Client: The target is a Reelin domain-containing protein from Endopterygota. What chemical problem does its surface pose for a minibinder?

Consultant: The site mixes aromatic and aliphatic side chains with polar and charged ones, across several strands and their loops. A binder has to cover the greasy parts without burying polar groups that then lack a partner. Every structure and effect discussed here is computed, and none has been confirmed by experiment.

Client: These are the sequences.

Target: MLRKVLLVVSFVLSLTTGLPDGAPPDTCVKNNRPNHGKTTSQPIHTLPYQVVASSNVYGPGTTIHVTISGGDVFRGFFIQARDAQTNEWIGEWQQSANTQTIPECSAITHADPKDKVQATLIWQAPSNKQGQVYFTGAVVKDYGTYWTDIIAQIPVYQH

Starting binder, 64 residues: QPAKFKSPAQAERVGRSMGRILRQMAKNGASPEFVADMEDIMMDFYQRALEAMLKEEAEEEAQQ

Modelled complex:
């Protein structure tokens, strides 16, 4: 058990230490990579986009739409779904020609770097669970300009 | 309140998927600078999930 954890940590550290001053994970352009300036996310209160989920409640057969939109274009995103009580990754995203998914962490990202004014991402609940879900991630406008730790807004319901 | 990996095997699968997707973005015409930003975003999520798993394992060992 400890040996496997050390192997995973070593792999991740190799990835994280390669970007600022070393090799990228794919290694194909290490010595030709432009000087990567260290970028940081933008302050969350400056987020120009709306990230909205159609619901925060799930059960078998539930589908939730997560929409990224706003007055500005964006080029990329990375969004995860998590159970609100356990924080575990939950459900899966519908794949499309314009997106790629990581089922292992219930995540969806763009497939292409083109400018977008809207993205609608379709999440499907697991067939054997119910609960509440939240959606969190990042949106990239262009190089050096991105926001992280975004939580999708949920419609407010009157009691 | 990051999600955590349940096992080293899950962490390895997620890391491999992230690497594959970053490589595919480059093939689809993303600039190296754009790919680097996406890698930073993905690695931040990954590292938080990994640290959460390791913290739980350390707490379990301290309770023995």

How do they fit together?

Consultant: The binder has an opening loop and two helices. The loop lies against the target's Arg82 and Trp89, helix 1 runs past its Ile102 and Glu104, and helix 2 covers its Phe78, Val140 and Tyr146. Each round makes substitutions in the best binder so far, the template, and is compared with it.

Client: What does P8K, in helix 1, do?

Consultant: Computed binding goes up, and Lys8 enters the template. The binder's Pro8 rested on the target's Lys4, whereas the lysine has no steady partner. The pose shifts, and binder Tyr46 and Leu54 leave target Val12 and Val5. The lost contacts do not explain the gain, though lysine may suit the helix better than proline.

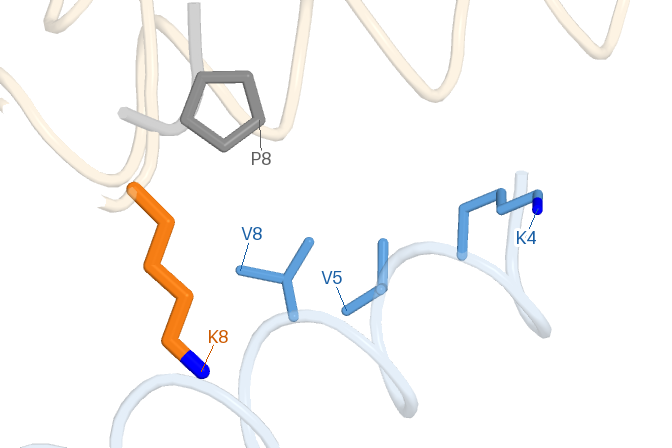
P8K near target Lys4, Val5 and Val8, with the old side chain gray, the new one orange and target residues blue. Throughout, dashed lines are the polar contacts of just the one model drawn; a bond that most other predictions lack is treated as absent in the text.

Client: And F5Y, in the opening loop?

Consultant: It ranks worse. Either ring lies against the target's Trp89, but the pose moves, and binder Met42 picks up target Thr109. The added hydroxyl may be awkward to accommodate in a nonpolar contact. Phe5 stays.

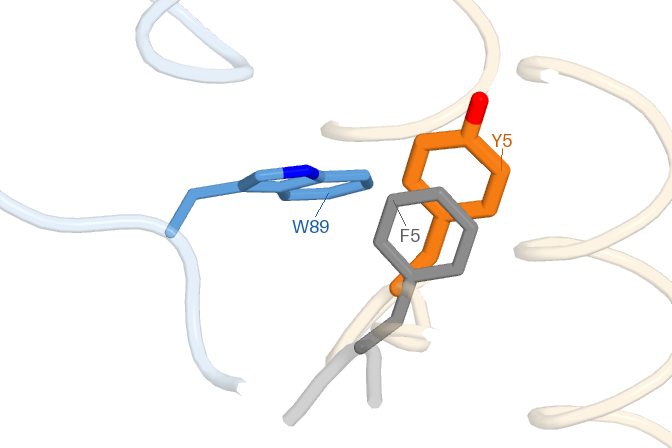
F5Y beside target Trp89.

Client: How about L22M, in helix 1?

Consultant: The ranking is about the same, so the template keeps Leu22. The leucine has no regular target contact, while methionine reaches the target's Pro25, and binder Met42 again meets target Thr109. This extra packing brings no evident benefit.

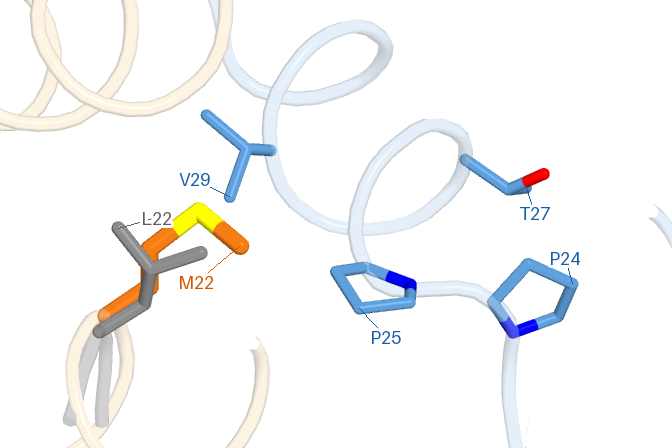
L22M with target Pro24, Pro25, Thr27 and Val29.

Client: What happens with L54E, late in helix 2?

Consultant: It comes out ahead in the prediction and is carried forward. Neither leucine nor glutamate holds a steady contact with the target here, although the pose changes. Glutamate generally suits a water-exposed position better, but the contacts offer no direct explanation.

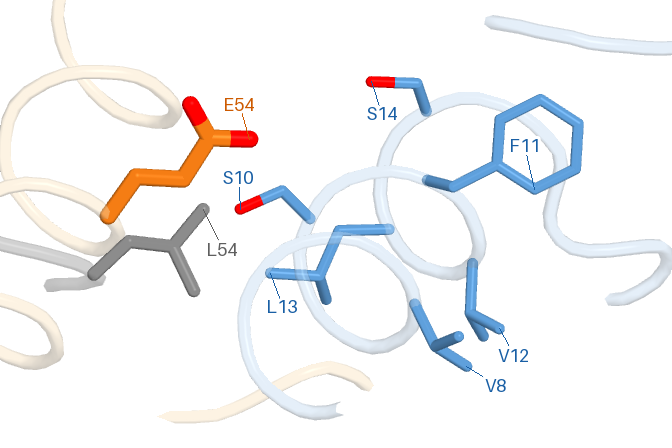
L54E near target Val8, Phe11, Val12 and Leu13.

Client: What about V14K, in helix 1?

Consultant: It is expected to be a much weaker binder, and Val14 stays. The valine fits against the target's Glu104 and Cys105. With lysine, the prediction cannot place the binder reliably, so there are no new contacts to interpret. A nearby glutamate might seem to invite a positive charge, but the spot probably needs something compact and nonpolar.

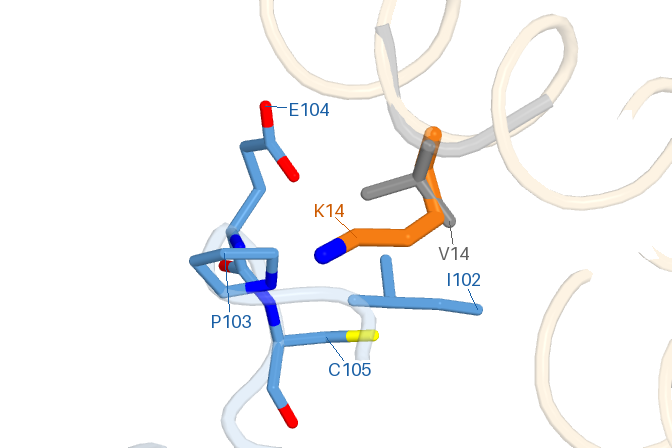
V14K laid onto the earlier design's pose, with target Ile102, Pro103, Glu104 and Cys105.

Client: Next is K4H, in the binder's opening loop.

Consultant: The calculation disfavors it, and the binder retains Lys4. Both side chains only graze the target's Trp89, and a hydrogen bond appears elsewhere, from binder Asp37 to target Thr39. Neither observation accounts for the decline.

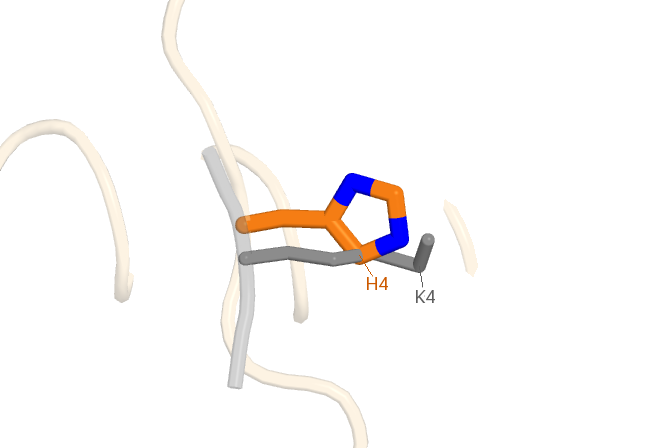
K4H, with no target residue close enough to be drawn.

Client: How does Q10R fare, in helix 1?

Consultant: Computed binding is essentially unchanged, so Gln10 remains. The glutamine forms a hydrogen bond with the backbone of the target's Glu104. Arginine, in a shifted pose, merely brushes that residue. Opposite charges sitting close together do not guarantee a salt bridge.

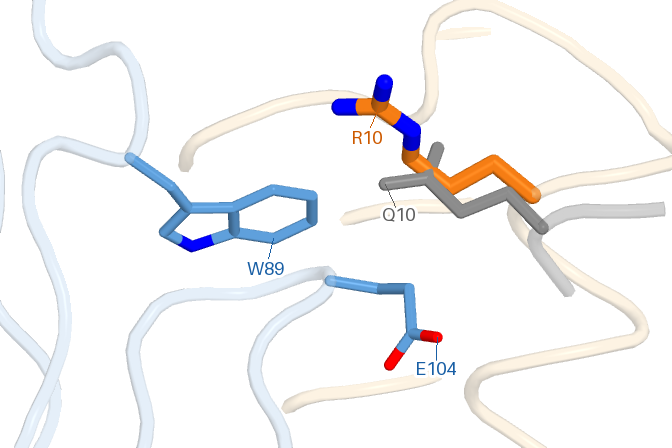
Q10R with target Trp89 and Glu104.

Client: And A3T together with F5L, both in the opening loop?

Consultant: The pair comes out far behind in the prediction and is dropped. Binder Ala3 nestles against target Arg82 and Trp89, while threonine only skims Trp89 and Glu104. Leu5 still meets Trp89, but without an aromatic face. The pose shifts, and binder Gln10 and Arg13 lose target Glu104 as Ser17 trades Ile102 for it. New contacts with target Gln100 and Thr39 evidently do not compensate. Either substitution could be responsible.

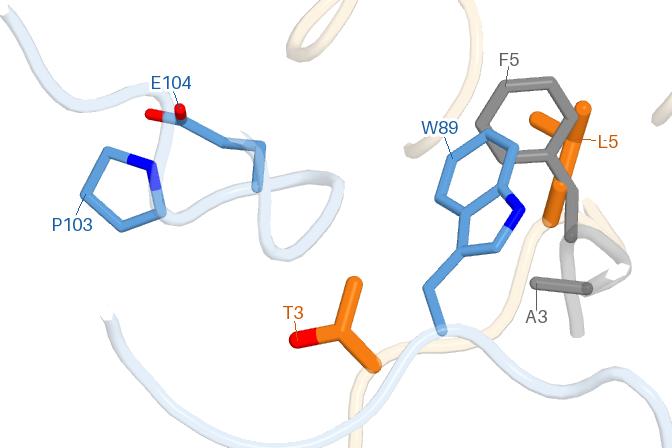
A3T and F5L with target Trp89, Pro103 and Glu104, the old binder laid onto the new pose.

Client: What does I21S do, in helix 1?

Consultant: It comes out level in the prediction, leaving Ile21 in the template. Isoleucine covers the target's Gln100, Ile102 and Thr109, whereas serine has a backbone hydrogen bond with Gln100. Binder Pro2, Ser17 and Gln24 also gain contacts with target Asn87, Glu104 and Gln100, respectively, which may offset the lost packing.

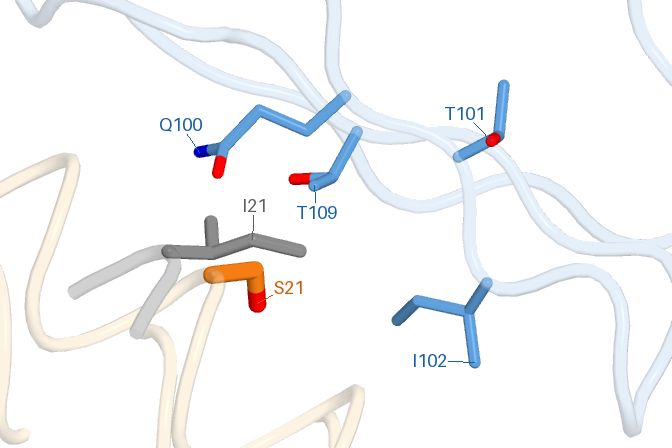
I21S with target Gln100, Thr101, Ile102 and Thr109.

Client: And M38F, in helix 2?

Consultant: It ranks about the same, and Met38 stays. Methionine makes light contact with the target's Phe77, Phe78, Thr109 and Val140. The ring sits firmly against Phe77, Phe78, Thr109 and His110, but binder Ile41 loses Phe78. Despite further contacts with target Asp112 and Thr39, the added bulk may mostly redistribute the packing.

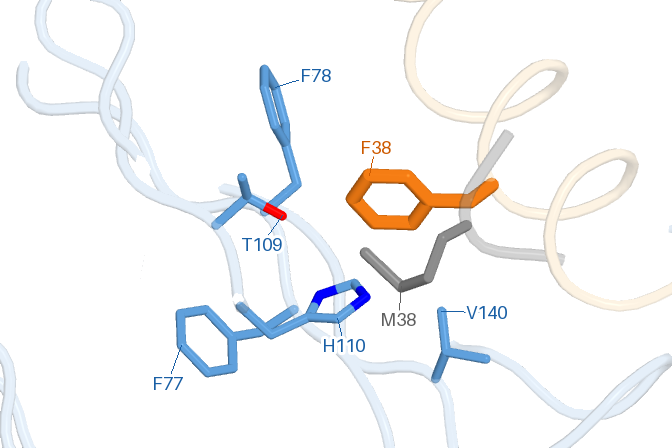
M38F among target Phe77, Phe78, Thr109, His110 and Val140.

Client: What about P2Q in the opening loop, with I21L in helix 1?

Consultant: The calculation has no real preference, so neither is adopted. Binder position 2 swaps a glancing contact with target Arg82 for one with Asn87. In a shifted pose, Leu21 keeps the target's Gln100 and Ile102 but gives up Thr109. Taken with the serine result, this suggests position 21 is tolerant.

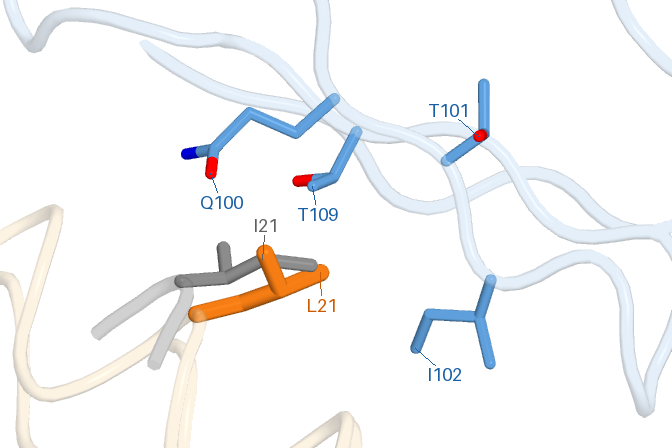
I21L beside target Gln100, Ile102 and Thr109.

Client: How does E12A do, in helix 1?

Consultant: Computed binding holds steady, and the template keeps Glu12. The glutamate hardly reaches the target's Pro20, and alanine has no lasting contact. The salt bridge from binder Lys6 to target Glu88 also disappears, so that pairing seems dispensable.

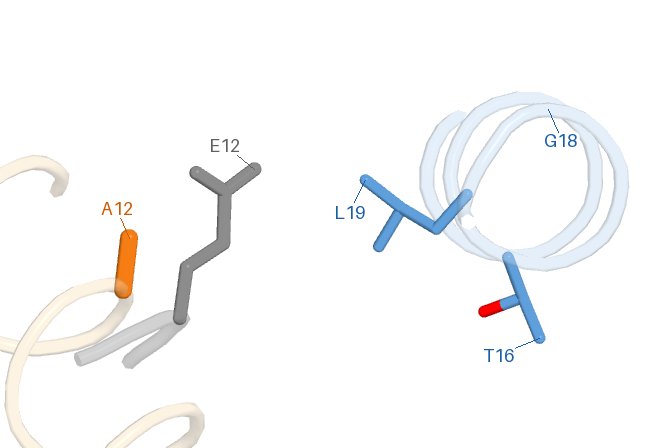
E12A near target Thr16, Gly18 and Leu19.

Client: What about F5Y again, now that the template has Glu54?

Consultant: It ranks worse here too, and Phe5 is retained. Tyrosine still lies on the target's Trp89, and binder Asp37 gains a hydrogen bond to target Thr39. The repeated result supports the inference that this spot prefers a ring without the hydroxyl.

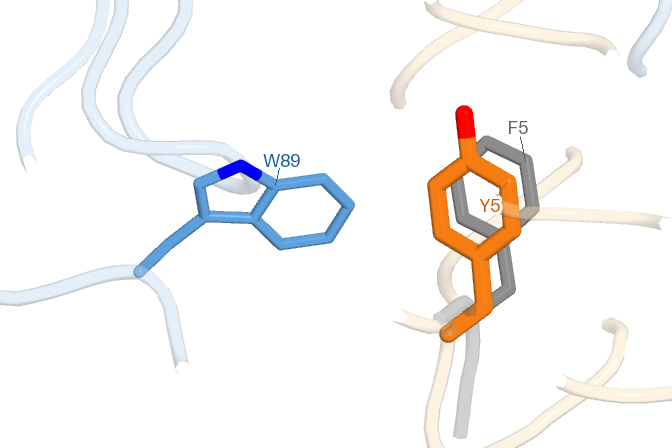
F5Y against target Trp89.

Client: And Y46L with E54Y, both in helix 2?

Consultant: Computed binding goes down sharply, and both are discarded. Neither original residue has a steady target contact. In the altered pose, binder Leu46 meets target Val12 and Leu13, Tyr54 meets target Lys4, Val5 and Val8, and Leu50 meets target Val9 and Val12. The substitutions cannot be judged separately, but engaging the target's greasy N-terminal stretch may compete with a good fit at the main site.

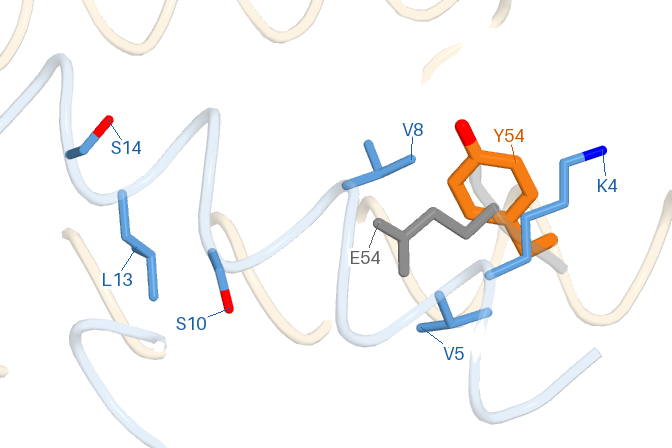
E54Y with target Lys4, Val5, Val8 and Leu13.

Client: What comes of D37L with M42F, in helix 2?

Consultant: The pair ranks level with the template and is not kept. Binder Asp37 touches target Tyr143 and Tyr146 and hydrogen-bonds to the backbone of Gly144. With the pose shifted, leucine lies against Val140 and Tyr146 instead. Phe42, like the methionine, contacts target Phe78. Both substitutions could be neutral, or their effects could cancel.

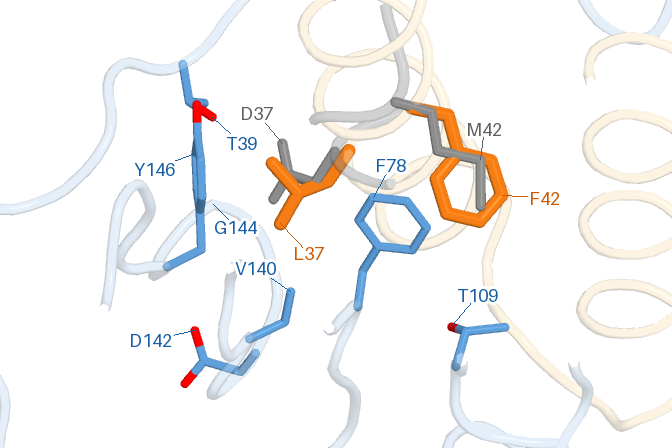
D37L and M42F with target Phe78, Thr109, Val140, Gly144 and Tyr146.

Client: And M25Q in helix 1, with D37I in helix 2?

Consultant: This is expected to be a much stronger binder, and both substitutions join the template. Binder Met25 simply leaned on target Thr109 and His110. Glutamine keeps the His110 contact and adds hydrogen bonds to Thr109 and the His110 backbone. Ile37 gives up aspartate's bond to target Gly144 and rests on Val140 and Tyr146. As the pose adjusts, binder Arg13 forms a salt bridge with target Glu104, which Val14 leaves, while Gln24 and Asn28 reach target Gln100 and Asp112.

Each new side chain plausibly matches its surroundings better, one polar and one nonpolar. Neither can take the credit alone, especially since Leu37 made similar contacts in a pair that brought no gain.

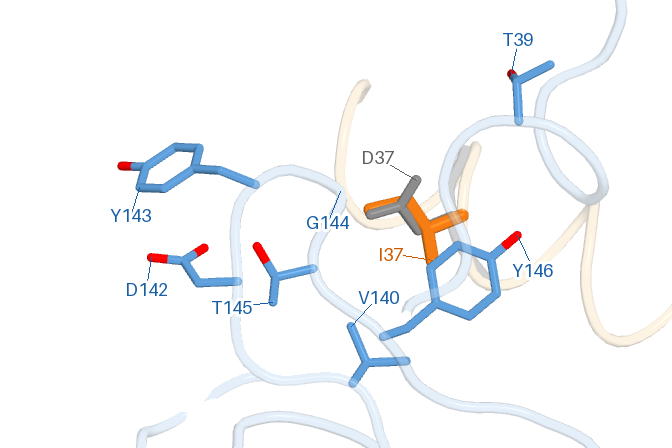
D37I with target Val140, Tyr143, Gly144 and Tyr146.

Client: How does M42I fare, in helix 2?

Consultant: It is disfavored by the calculation, so Met42 stays. Methionine now spans the target's Phe78 and Thr109, while isoleucine reaches only Phe78. The pose shifts, and binder Val14 loses target Ile102 and Cys105. A shorter side chain that branches near the backbone may seat the helices less well.

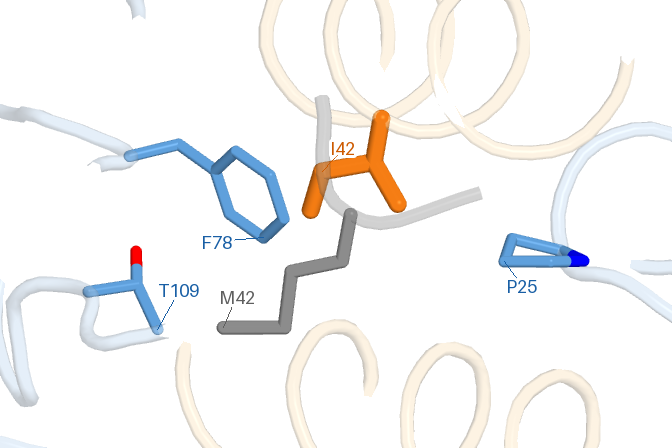
M42I with target Pro25, Phe78 and Thr109.

Client: What about P2T in the opening loop, with F34Y in helix 2?

Consultant: Together they rank far worse, and neither is carried forward. Binder Thr2 stays peripheral, grazing target Asn87 as well as the Arg82 that proline brushed. Tyr34 keeps phenylalanine's contacts with target Arg75, His110, Pro113 and Val140, and adds hydrogen bonds to His110 and the backbones of Arg75 and Gly76. However, the pose moves, and binder Gln25 loses its bond to target Thr109. The hydroxyl may disturb the neighboring polar contacts, though P2T could also contribute.

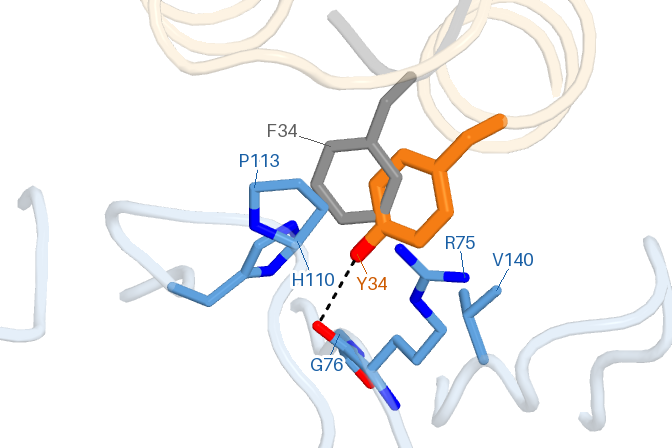
F34Y among target Arg75, Gly76, His110, Pro113 and Val140.

Client: And N28Y, in helix 1?

Consultant: Computed binding goes down, and Asn28 remains. The asparagine hydrogen-bonds to the backbone of the target's Ala111 and touches Asp112. Tyrosine contacts both but loses the bond, which suggests that a well-placed amide matters more here than extra surface.

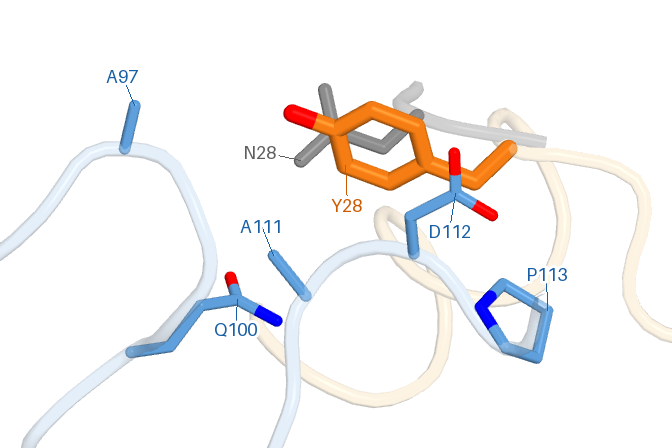
N28Y with target Ala111, Asp112 and Pro113.

Client: Which design is best overall?

Consultant: The template carrying P8K, M25Q, D37I and L54E. It ranks far better than the starting binder, and its interface is predicted with confidence.

Its sequence is: QPAKFKSKAQAERVGRSMGRILRQQAKNGASPEFVAIMEDIMMDFYQRALEAMEKEEAEEEAQQ

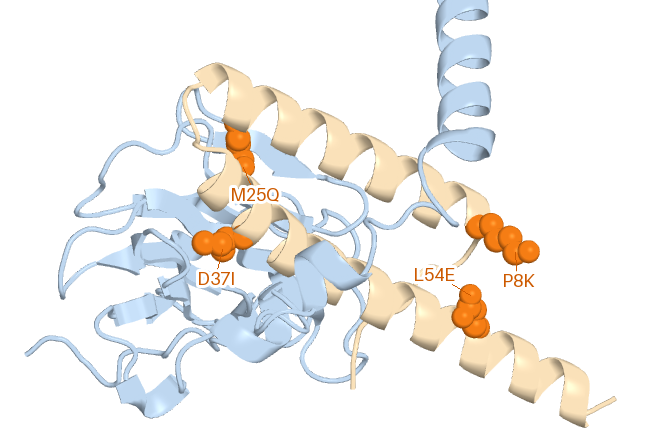
The whole final complex, with the target pale blue, the binder pale orange and side chains that differ from the start as orange spheres.

Client: So what does this target want from a binder?

Consultant: The predictions favor a nonpolar face on helix 2, with Phe34, Ile37, Ile41, Met42 and Phe45 covering the target's His110, Val140, Tyr146 and Phe78. Beside it they favor amides, with binder Gln25 and Asn28 hydrogen-bonding along target Thr109 to Ala111. Binder position 14 appears to need a compact nonpolar residue by target Ile102 and Cys105, while Ala3 and a plain aromatic ring at position 5 suit target Trp89.

Binder Arg13 and Arg48 form modelled salt bridges with target Glu104 and Asp149, though these arginines, like Ile41 and Phe45, are never varied. Binder positions 10, 12, 21, 22 and 38 tolerate the alternatives tried, and Lys8 and Glu54 are favored without any steady target contact.

The predictions argue against lysine at binder position 14, tyrosine at 5 or 28, isoleucine at 42 and histidine at 4. With less certainty, since the evidence comes from paired substitutions, they also disfavor tyrosine at 34, combined changes at 3 and 5, and added packing against the target's N-terminal stretch.